Q: The target is an ACT domain-containing protein from a Rhodospirillaceae bacterium: MSADFHRPQPSSGHNKPTTYDFVVYAEATPDVMPRVLDQFAKRSLVSTRWYSASVDGFAPQLQIDVRVSGVDEHQACHIARCLERLVHVQEVATARG

The starting binder is a nanobody: QVQLVEYGGGSVQAGGYLRLSCVASGSIYSIFWMGWYRQAPGKERELVASIIGHRRPEYADSVKGRFTISRDNAKNTVYLQMNSLKPEDTAVYYCAARLMGESSPLYWGQGTQVTVSS

The predicted pose of the binder on its target:
């Protein structure tokens, strides 16, 4: 608190940014990336990071990482369930950032 | 960091069974993908079995119906049950994992020897 000369110090635990990482494992098809990204775009969520890469597997697979801020746990779980239902999506996990 | 330690290797006669386990440390975040590789002397390391989350196990054709991968998230452990073992299964078996939310290379265990004799 004494280190912040010009602003009041917020409560530490309650003011942490609500950031979630979504990790999507999917078959490597041309349409899976647009479908995954649409789940965030249609909710007016702007990701702060996108990443995808081929991953080890017996068939061509992608790992698709999406980081978003401004979602709570209930919304993150809902988005994860919607992602799990997409064609070619094999599994989804979430982690709070 | 993640550390992986394999257990359960050994010598067995053809037709026998072994169960490998791989214990992960680093439980403060989820390890989402885990797999078993094997490497026989003079050969390239090959993927044998993998698991994503709690479902969708996948297997190399050479082990389908004989090997089963499973996962216990409470113990951060993945298992490989190897039944109907053949001399061709002789190899060093390695556990591998990929962390959720990162693009880093796979984490590897040190390996455990499996020897199947006729």
């Amino acid at each position: 608190m004494s280190a912040d000369f010009h602003r009041p110090q917020p409560s530490s635990g309650h003011n942490k940014p609500t950031t979630y990482d979504f990790v999507v494992y999917a078959e490597a098809t041309p349409d899976v990336m647009p479908r995954v990204l649409d789940q965030f775009a249609k909710r007016s969520l702007v990701s702060t990071r996108w990443y995808s890469a081929s991953v080890d597997g017996f068939a061509p697979q992608l790992q698709i990482d999406v980081r978003v801020s401004g979602v709570d746990e209930h919304q993150a779980c809902h988005i994860a369930r919607c992602l799990e239902r997409l064609v070619h999506v094999q599994e989804v996990a979430t982690a709070r950032g | 960091q993640v550390q992986l330690v394999e257990y359960g290797g050994g010598s067995v006669q053809a037709g026998g069974y072994l169960r490998l386990s791989c214990v992960a440390s680093g439980s403060i975040y989820s390890i989402f993908w885990m797999g078993w590789y094997r490497q026989a002397p003079g050969k390239e390391r090959e993927l044998v079995a993998s698991i994503i989350g709690h479902r969708r196990p996948e297997y190399a054709d050479s082990v389908k119906g004989r090997f089963t991968i499973s996962r216990d998230n409470a113990k951060n452990t993945v298992y490989l049950q190897m039944n109907s073992l053949k001399p061709e299964d002789t190899a060093v078996y390695y556990c591998a994992a990929r962390l959720m939310g990162e693009s880093s290379p796979l984490y590897w265990g040190q390996g455990t020897q499996v020897t199947v004799s006729s």

Where is the site?

A: Mostly on target strands carrying D21, V23, Y25, R49, Y51, Q63, D65, R67 and the stretch from Q90 to R96, plus the loop from V55 to F58. Numbering is sequential along each chain, with no antibody scheme. All structures and binding effects here are computed and await experimental confirmation.

Q: Tell me whether the S30R/I52V/S103P design is predicted to gain or lose affinity.

A: It gains predicted affinity and becomes the running best. The start has no reliable pose. Now R30 in CDR1 forms a salt bridge with target D21, despite the like charge of target R67 nearby. V52 in CDR2 rests on target Y25, and P103 in CDR3 on target Y51. Any of these may contribute.

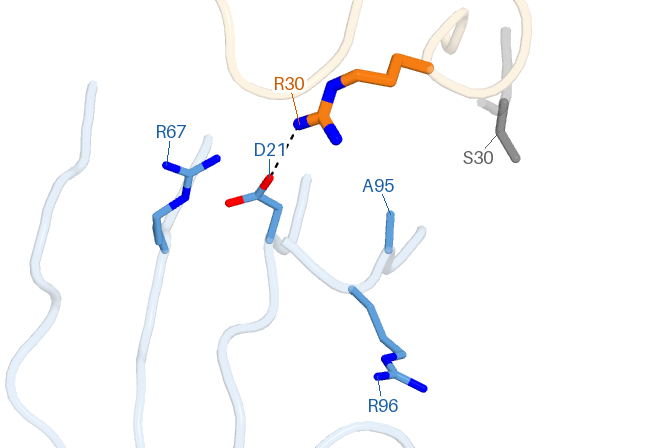
S30R beside target D21, R67, A95 and R96, with the old side chain gray, the new orange and target residues blue. In every panel, a dashed line is a polar contact in that particular model; only those that persist from model to model count as bonds in the text.

Q: Does R30Q/R98I/L99E lose or gain predicted affinity relative to the running best?

A: It loses a great deal, and no dependable pose remains. Neutral glutamine cannot keep the salt bridge to target D21, a plausible cost. However, CDR3 changes too, where R98 lay against target V55 and Q63, and L99 made a backbone hydrogen bond to Q63.

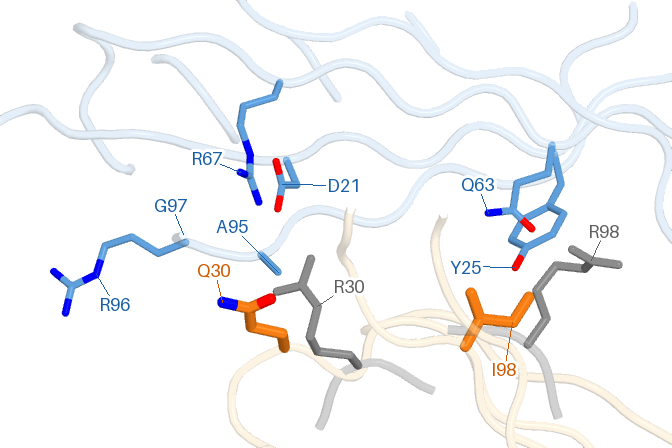
R30Q and R98I near target D21, Q63 and R67.

Q: Would you expect F32S/Y59F/R98L to loosen the binder's hold?

A: Yes, the predicted hold loosens sharply, leaving the pose uncertain. F32 in CDR1 covered target V23, Y25, E91 and A93, a surface too broad for serine. R98's long side chain is also replaced, while Y59 in CDR2 only grazed target F58.

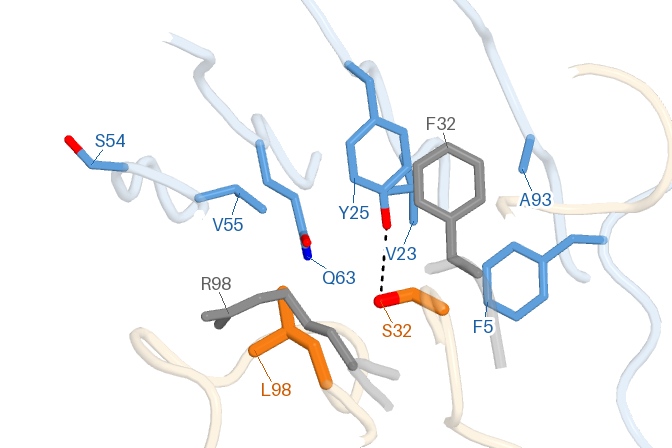
F32S and R98L near target V23, Y25, V55 and Q63.

Q: Does R56Y/S104G strengthen modelled binding?

A: No, it stays roughly level, and neither mutation is kept. Neither position had a steady contact. The pose shifts, with Y56 in CDR2 meeting target Q90 and E91, and binder F32 reaching target V92. Meanwhile binder H54 loses its backbone hydrogen bond to E91 and binder R55 leaves Q90, so gains and losses may cancel.

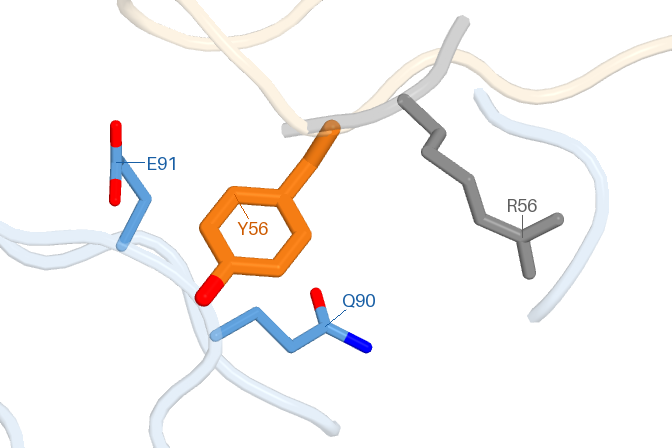
R56Y beside target Q90 and E91.

Q: Tell me whether S50D/V52A/H54N gains or loses computed affinity.

A: It loses computed affinity, with no clear placement. In CDR2, alanine offers target Y25 less surface than V52, aspartate puts a charge where S50 brushed target F58, and asparagine replaces the H54 that bonded to target E91. These possible costs cannot be separated.

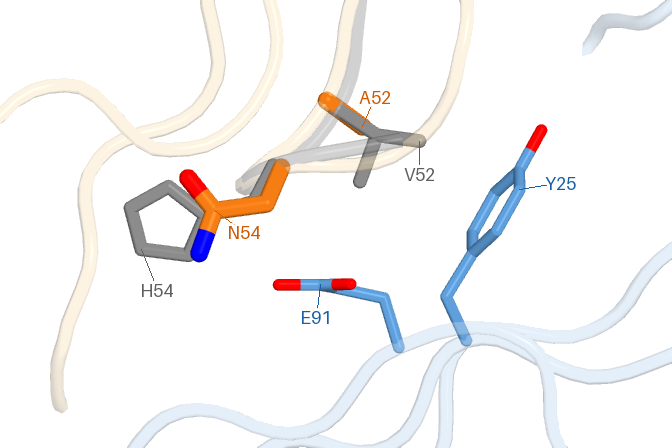
H54N and V52A, laid onto the earlier design's pose, near target Y25 and E91.

Q: Against the running best, is R55H/R98M predicted to lose or gain affinity?

A: It is predicted to lose affinity, and its pose is unresolved. Binder R55 lay along target Q90 and E91, and binder R98 along target V55 and Q63. Arginine's reach or charge may matter, though neither made a salt bridge.

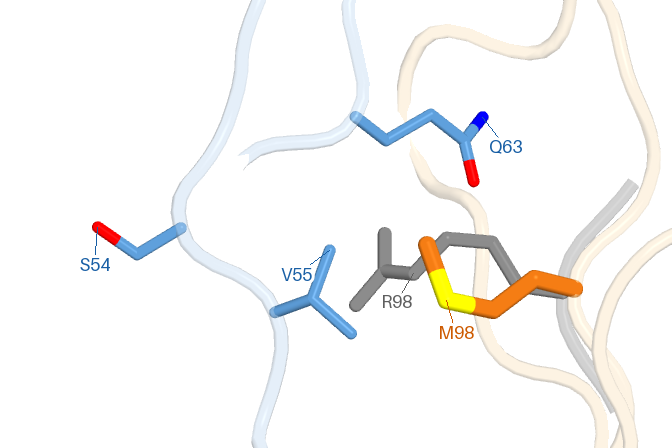
R98M near target S54, V55 and Q63.

Q: Would you expect G53Y/Y59F/L99H to loosen the hold?

A: Yes, the modelled hold loosens, without a settled pose. G53 in CDR2 just touched target E91, and tyrosine might crowd that spot. Y59's contact was marginal, and L99 bonded to target Q63 through backbone, so the old contacts explain little.

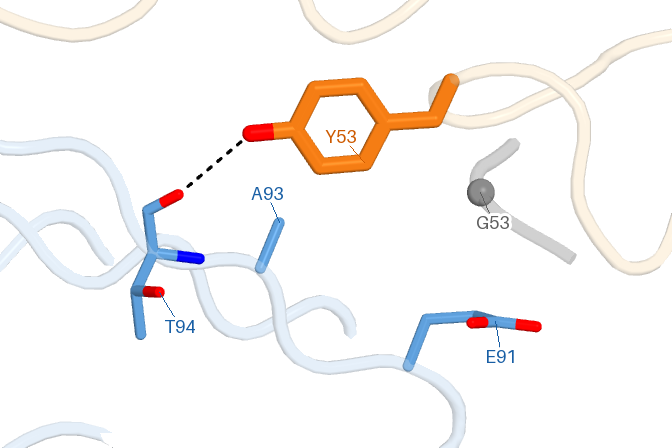
G53Y near target E91, A93 and T94.

Q: Does G53R/R55K/E58I strengthen predicted binding?

A: No, it weakens, and no reliable pose emerges. A positive charge near target E91 looks attractive, but the CDR2 loop may need glycine's small size or flexibility. The design also replaces R55, against target Q90 and E91, and E58, against target F58.

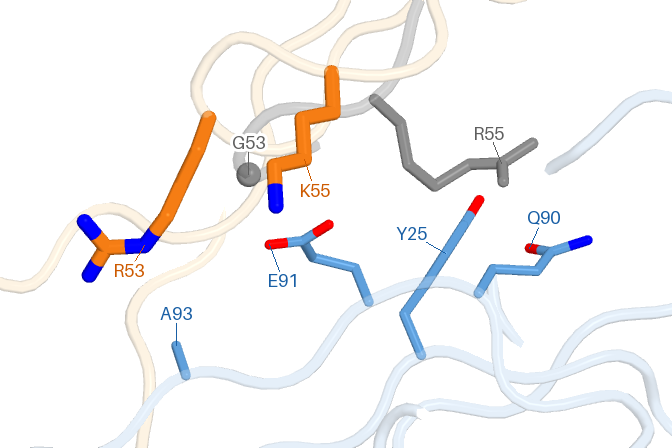
R55K and G53R near target Y25, Q90, E91 and A93.

Q: Tell me whether W33F/G101D/P103V should gain or lose affinity.

A: It is predicted to lose affinity, with its placement in doubt. G101 in CDR3 made backbone hydrogen bonds to target R49 and D65, and aspartate could repel D65 or strain the loop. Binder W33 on target Y25 gives way to a smaller ring, and P103 on target Y51 to a less rigid residue.

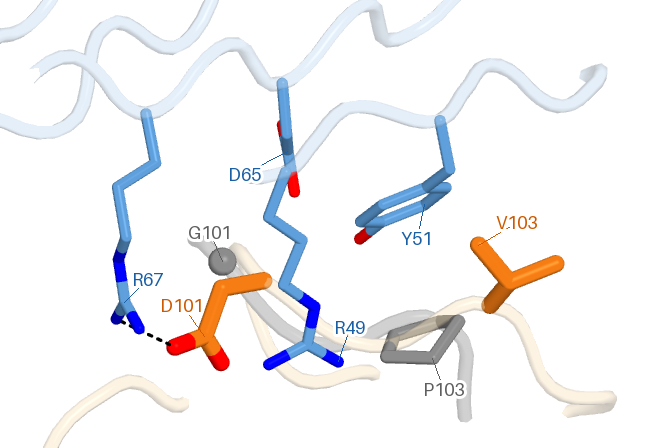
G101D and P103V near target R49, Y51, D65 and R67.

Q: Does H54K/L99F/L106Q lose or gain computed affinity against the running best?

A: It loses, and has no trustworthy pose. Binder H54 and L99 made backbone hydrogen bonds to target E91 and Q63, respectively, while L106 in CDR3 skimmed target D56. Such bonds can survive a mutation, so the cause is unclear.

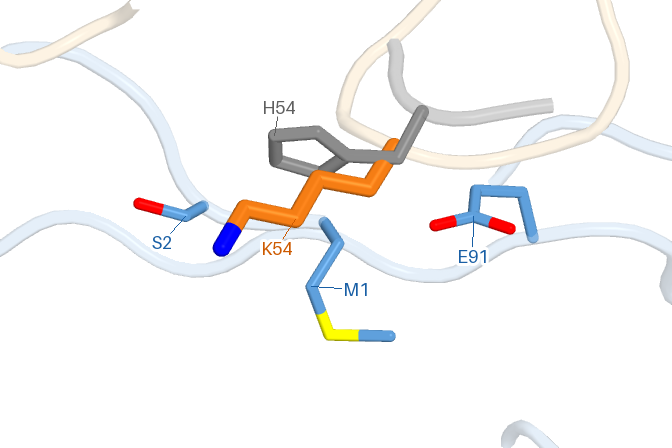
H54K near target M1, S2 and E91.

Q: Would you expect F32Y/E58Q to loosen the hold?

A: Yes, the predicted hold loosens and the pose becomes unreliable. Both mutations are chemically modest. Tyrosine adds a hydroxyl that may sit poorly on the partly nonpolar patch around target V23 and A93, while glutamine removes the charge from binder E58, next to target F58. Either could be responsible.

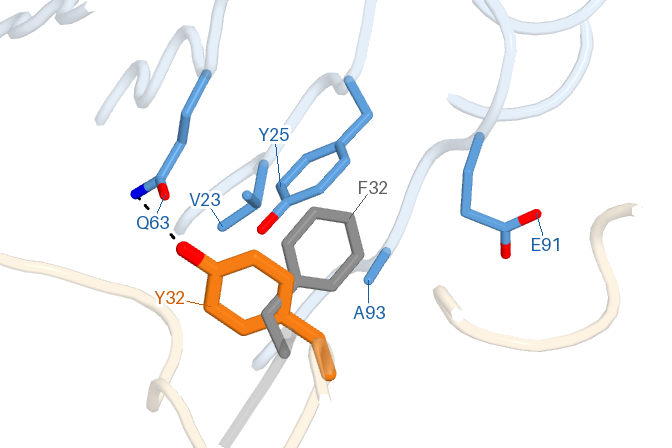
F32Y near target V23, Y25, E91 and A93.

Q: Does Y59L/M100I/E102D strengthen modelled binding?

A: Yes, it does, and this becomes the running best. In CDR3, M100 packed against target V23, whereas branched I100 also reaches A3, D21, A93, T94 and A95. That broader fit plausibly helps, though it is not isolated. Binder D102 gives up E102's backbone hydrogen bond to target Y51, and L59 still only grazes target F58.

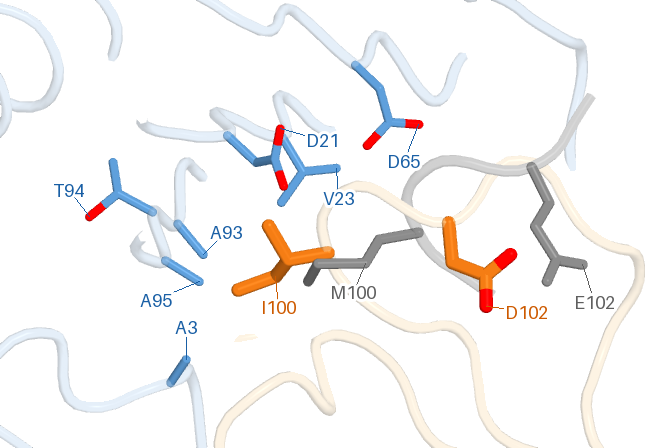
M100I and E102D near target D21, V23, D65, A93 and A95.

Q: Tell me whether Y29F/F32N/G53S gains or loses predicted affinity.

A: It loses heavily, with no credible pose. Small, polar asparagine replaces the F32 ring on target V23, echoing the earlier serine. Binder Y29 only brushed target A3 and D4, and G53 target S2 and E91, so losing the ring is the likelier cause.

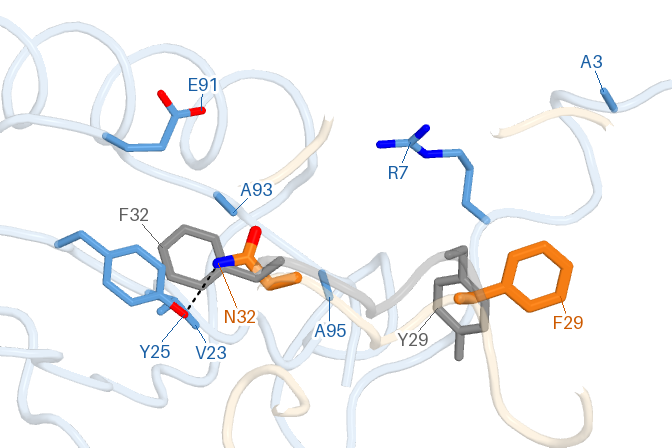
F32N and Y29F near target A3, V23, Y25 and A93.

Q: Relative to the running best, does R30G/V52T/H54S lose or gain modelled affinity?

A: It loses a large amount, and the pose is undetermined. Glycine removes everything R30's side chain offered: the salt bridge to target D21, packing on A95 and a hydrogen bond to R96's backbone. Threonine also adds polarity where V52 met target Y25 and E91, and H54, bonded to E91, changes too.

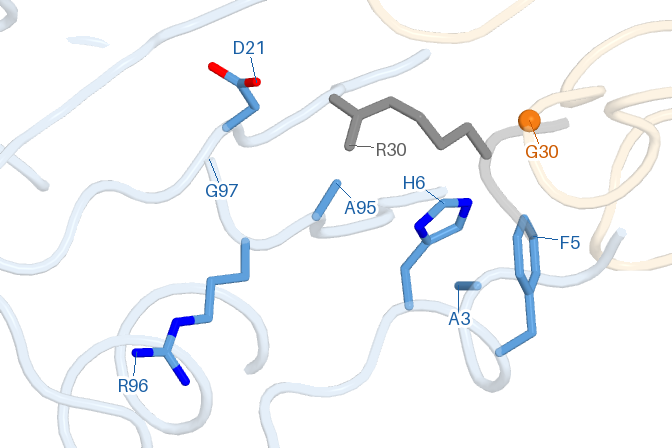
R30G near target D21, A95 and R96.

Q: Would you expect F32Y/V52L/L99A to loosen the hold?

A: Yes, the computed hold is far looser, with no firm pose. Tyrosine again replaces F32 on target V23, and leucine may be the wrong shape for V52's place against target Y25 and E91. Binder L99 hardly touched target Q63, but could support its own loop.

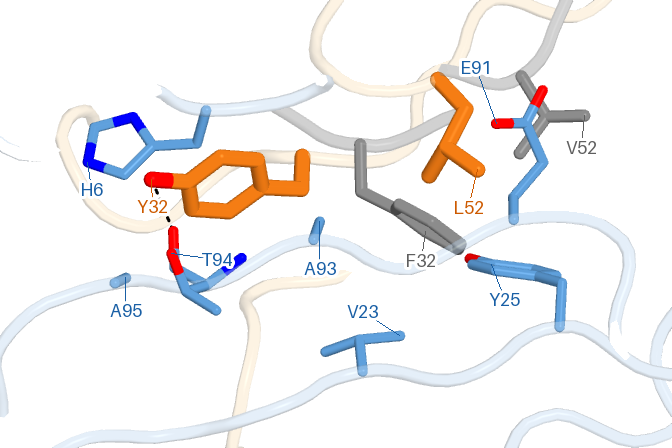
F32Y and V52L near target V23, Y25, E91 and A93.

Q: Does F32W/S104G strengthen predicted binding?

A: Yes, greatly, making this the running best. Where F32 met target V23, the larger W32 spans V23, Y25 and Q63. Binder G104 now brushes target Y51. Binder W33 trades target Y25 for V55, L47 gains target D56, and P103 gains target D65. Binder I100 leaves V23, and R30 is no longer close to target R67. Tryptophan is the likelier driver, since S104G brought no net gain alongside R56Y, but neither appears alone.

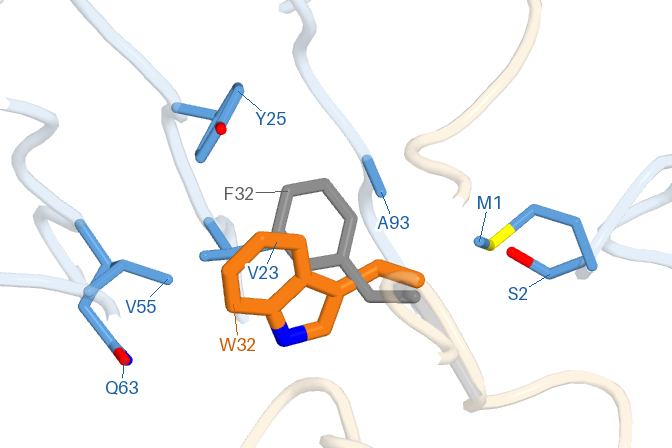
F32W near target V23, Y25, V55 and Q63.

Q: Tell me whether G53T/R56Y gains or loses computed affinity.

A: It loses computed affinity despite new contacts. Binder T53 presses on target E91, which glycine only skimmed. Y56, replacing an arginine with no steady contact, packs on target Q90 and hydrogen-bonds to its backbone. Binder R98 loses target V55, though that may not explain the whole decline.

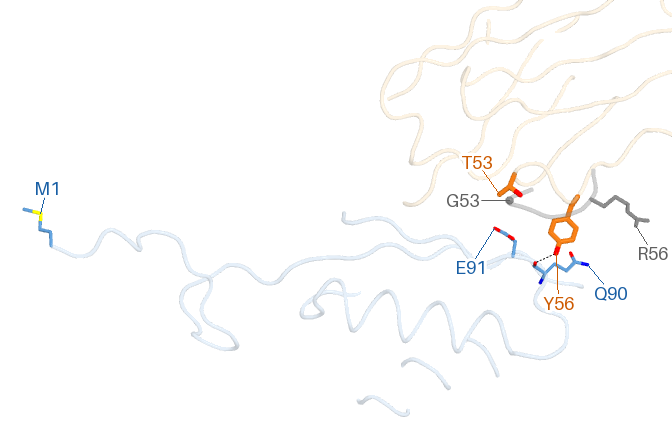
G53T and R56Y near target M1, Q90 and E91.

Q: Which design is best overall?

A: The one combining S30R/I52V/S103P, Y59L/M100I/E102D and F32W/S104G. It is predicted to bind far better than the start, with a confidently modelled interface: QVQLVEYGGGSVQAGGYLRLSCVASGSIYRIWWMGWYRQAPGKERELVASIVGHRRPELADSVKGRFTISRDNAKNTVYLQMNSLKPEDTAVYYCAARLIGDPGPLYWGQGTQVTVSS

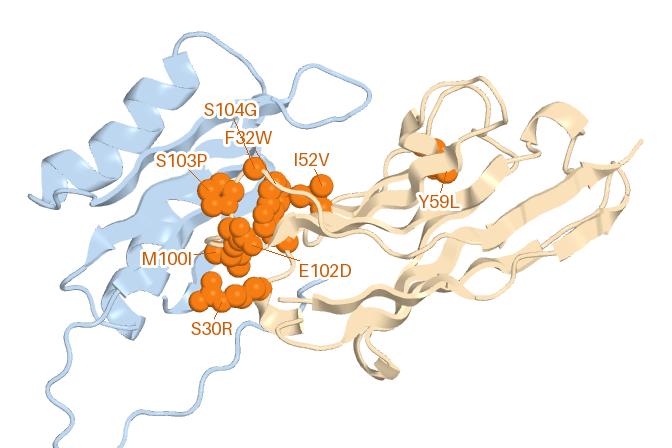
The final complex, target pale blue and binder pale orange, with side chains that differ from the start as orange spheres.

Q: What does this target want from a binder?

A: The predictions favor arginine at binder position 30 to pair with target D21, tryptophan at 32 across target V23, Y25 and Q63, and a branched nonpolar side chain at 100 against target A93 to A95. Binder V52 and R55 cover target Y25 and E91, while G101 and P103 fit against target R49, with P103 also on Y51 and D65.

The target loop from V55 to F58 is met by binder W33, R98 and E58, and by framework residues: L47 and A60 pack there, and Y37 hydrogen-bonds to target D56.

The predictions disfavor designs that remove binder R30 or R98, put serine, asparagine or tyrosine at 32, or add a side chain at G53. Extra contacts from position 56 bring no predicted net gain. Because every design combines mutations, these preferences remain inferences.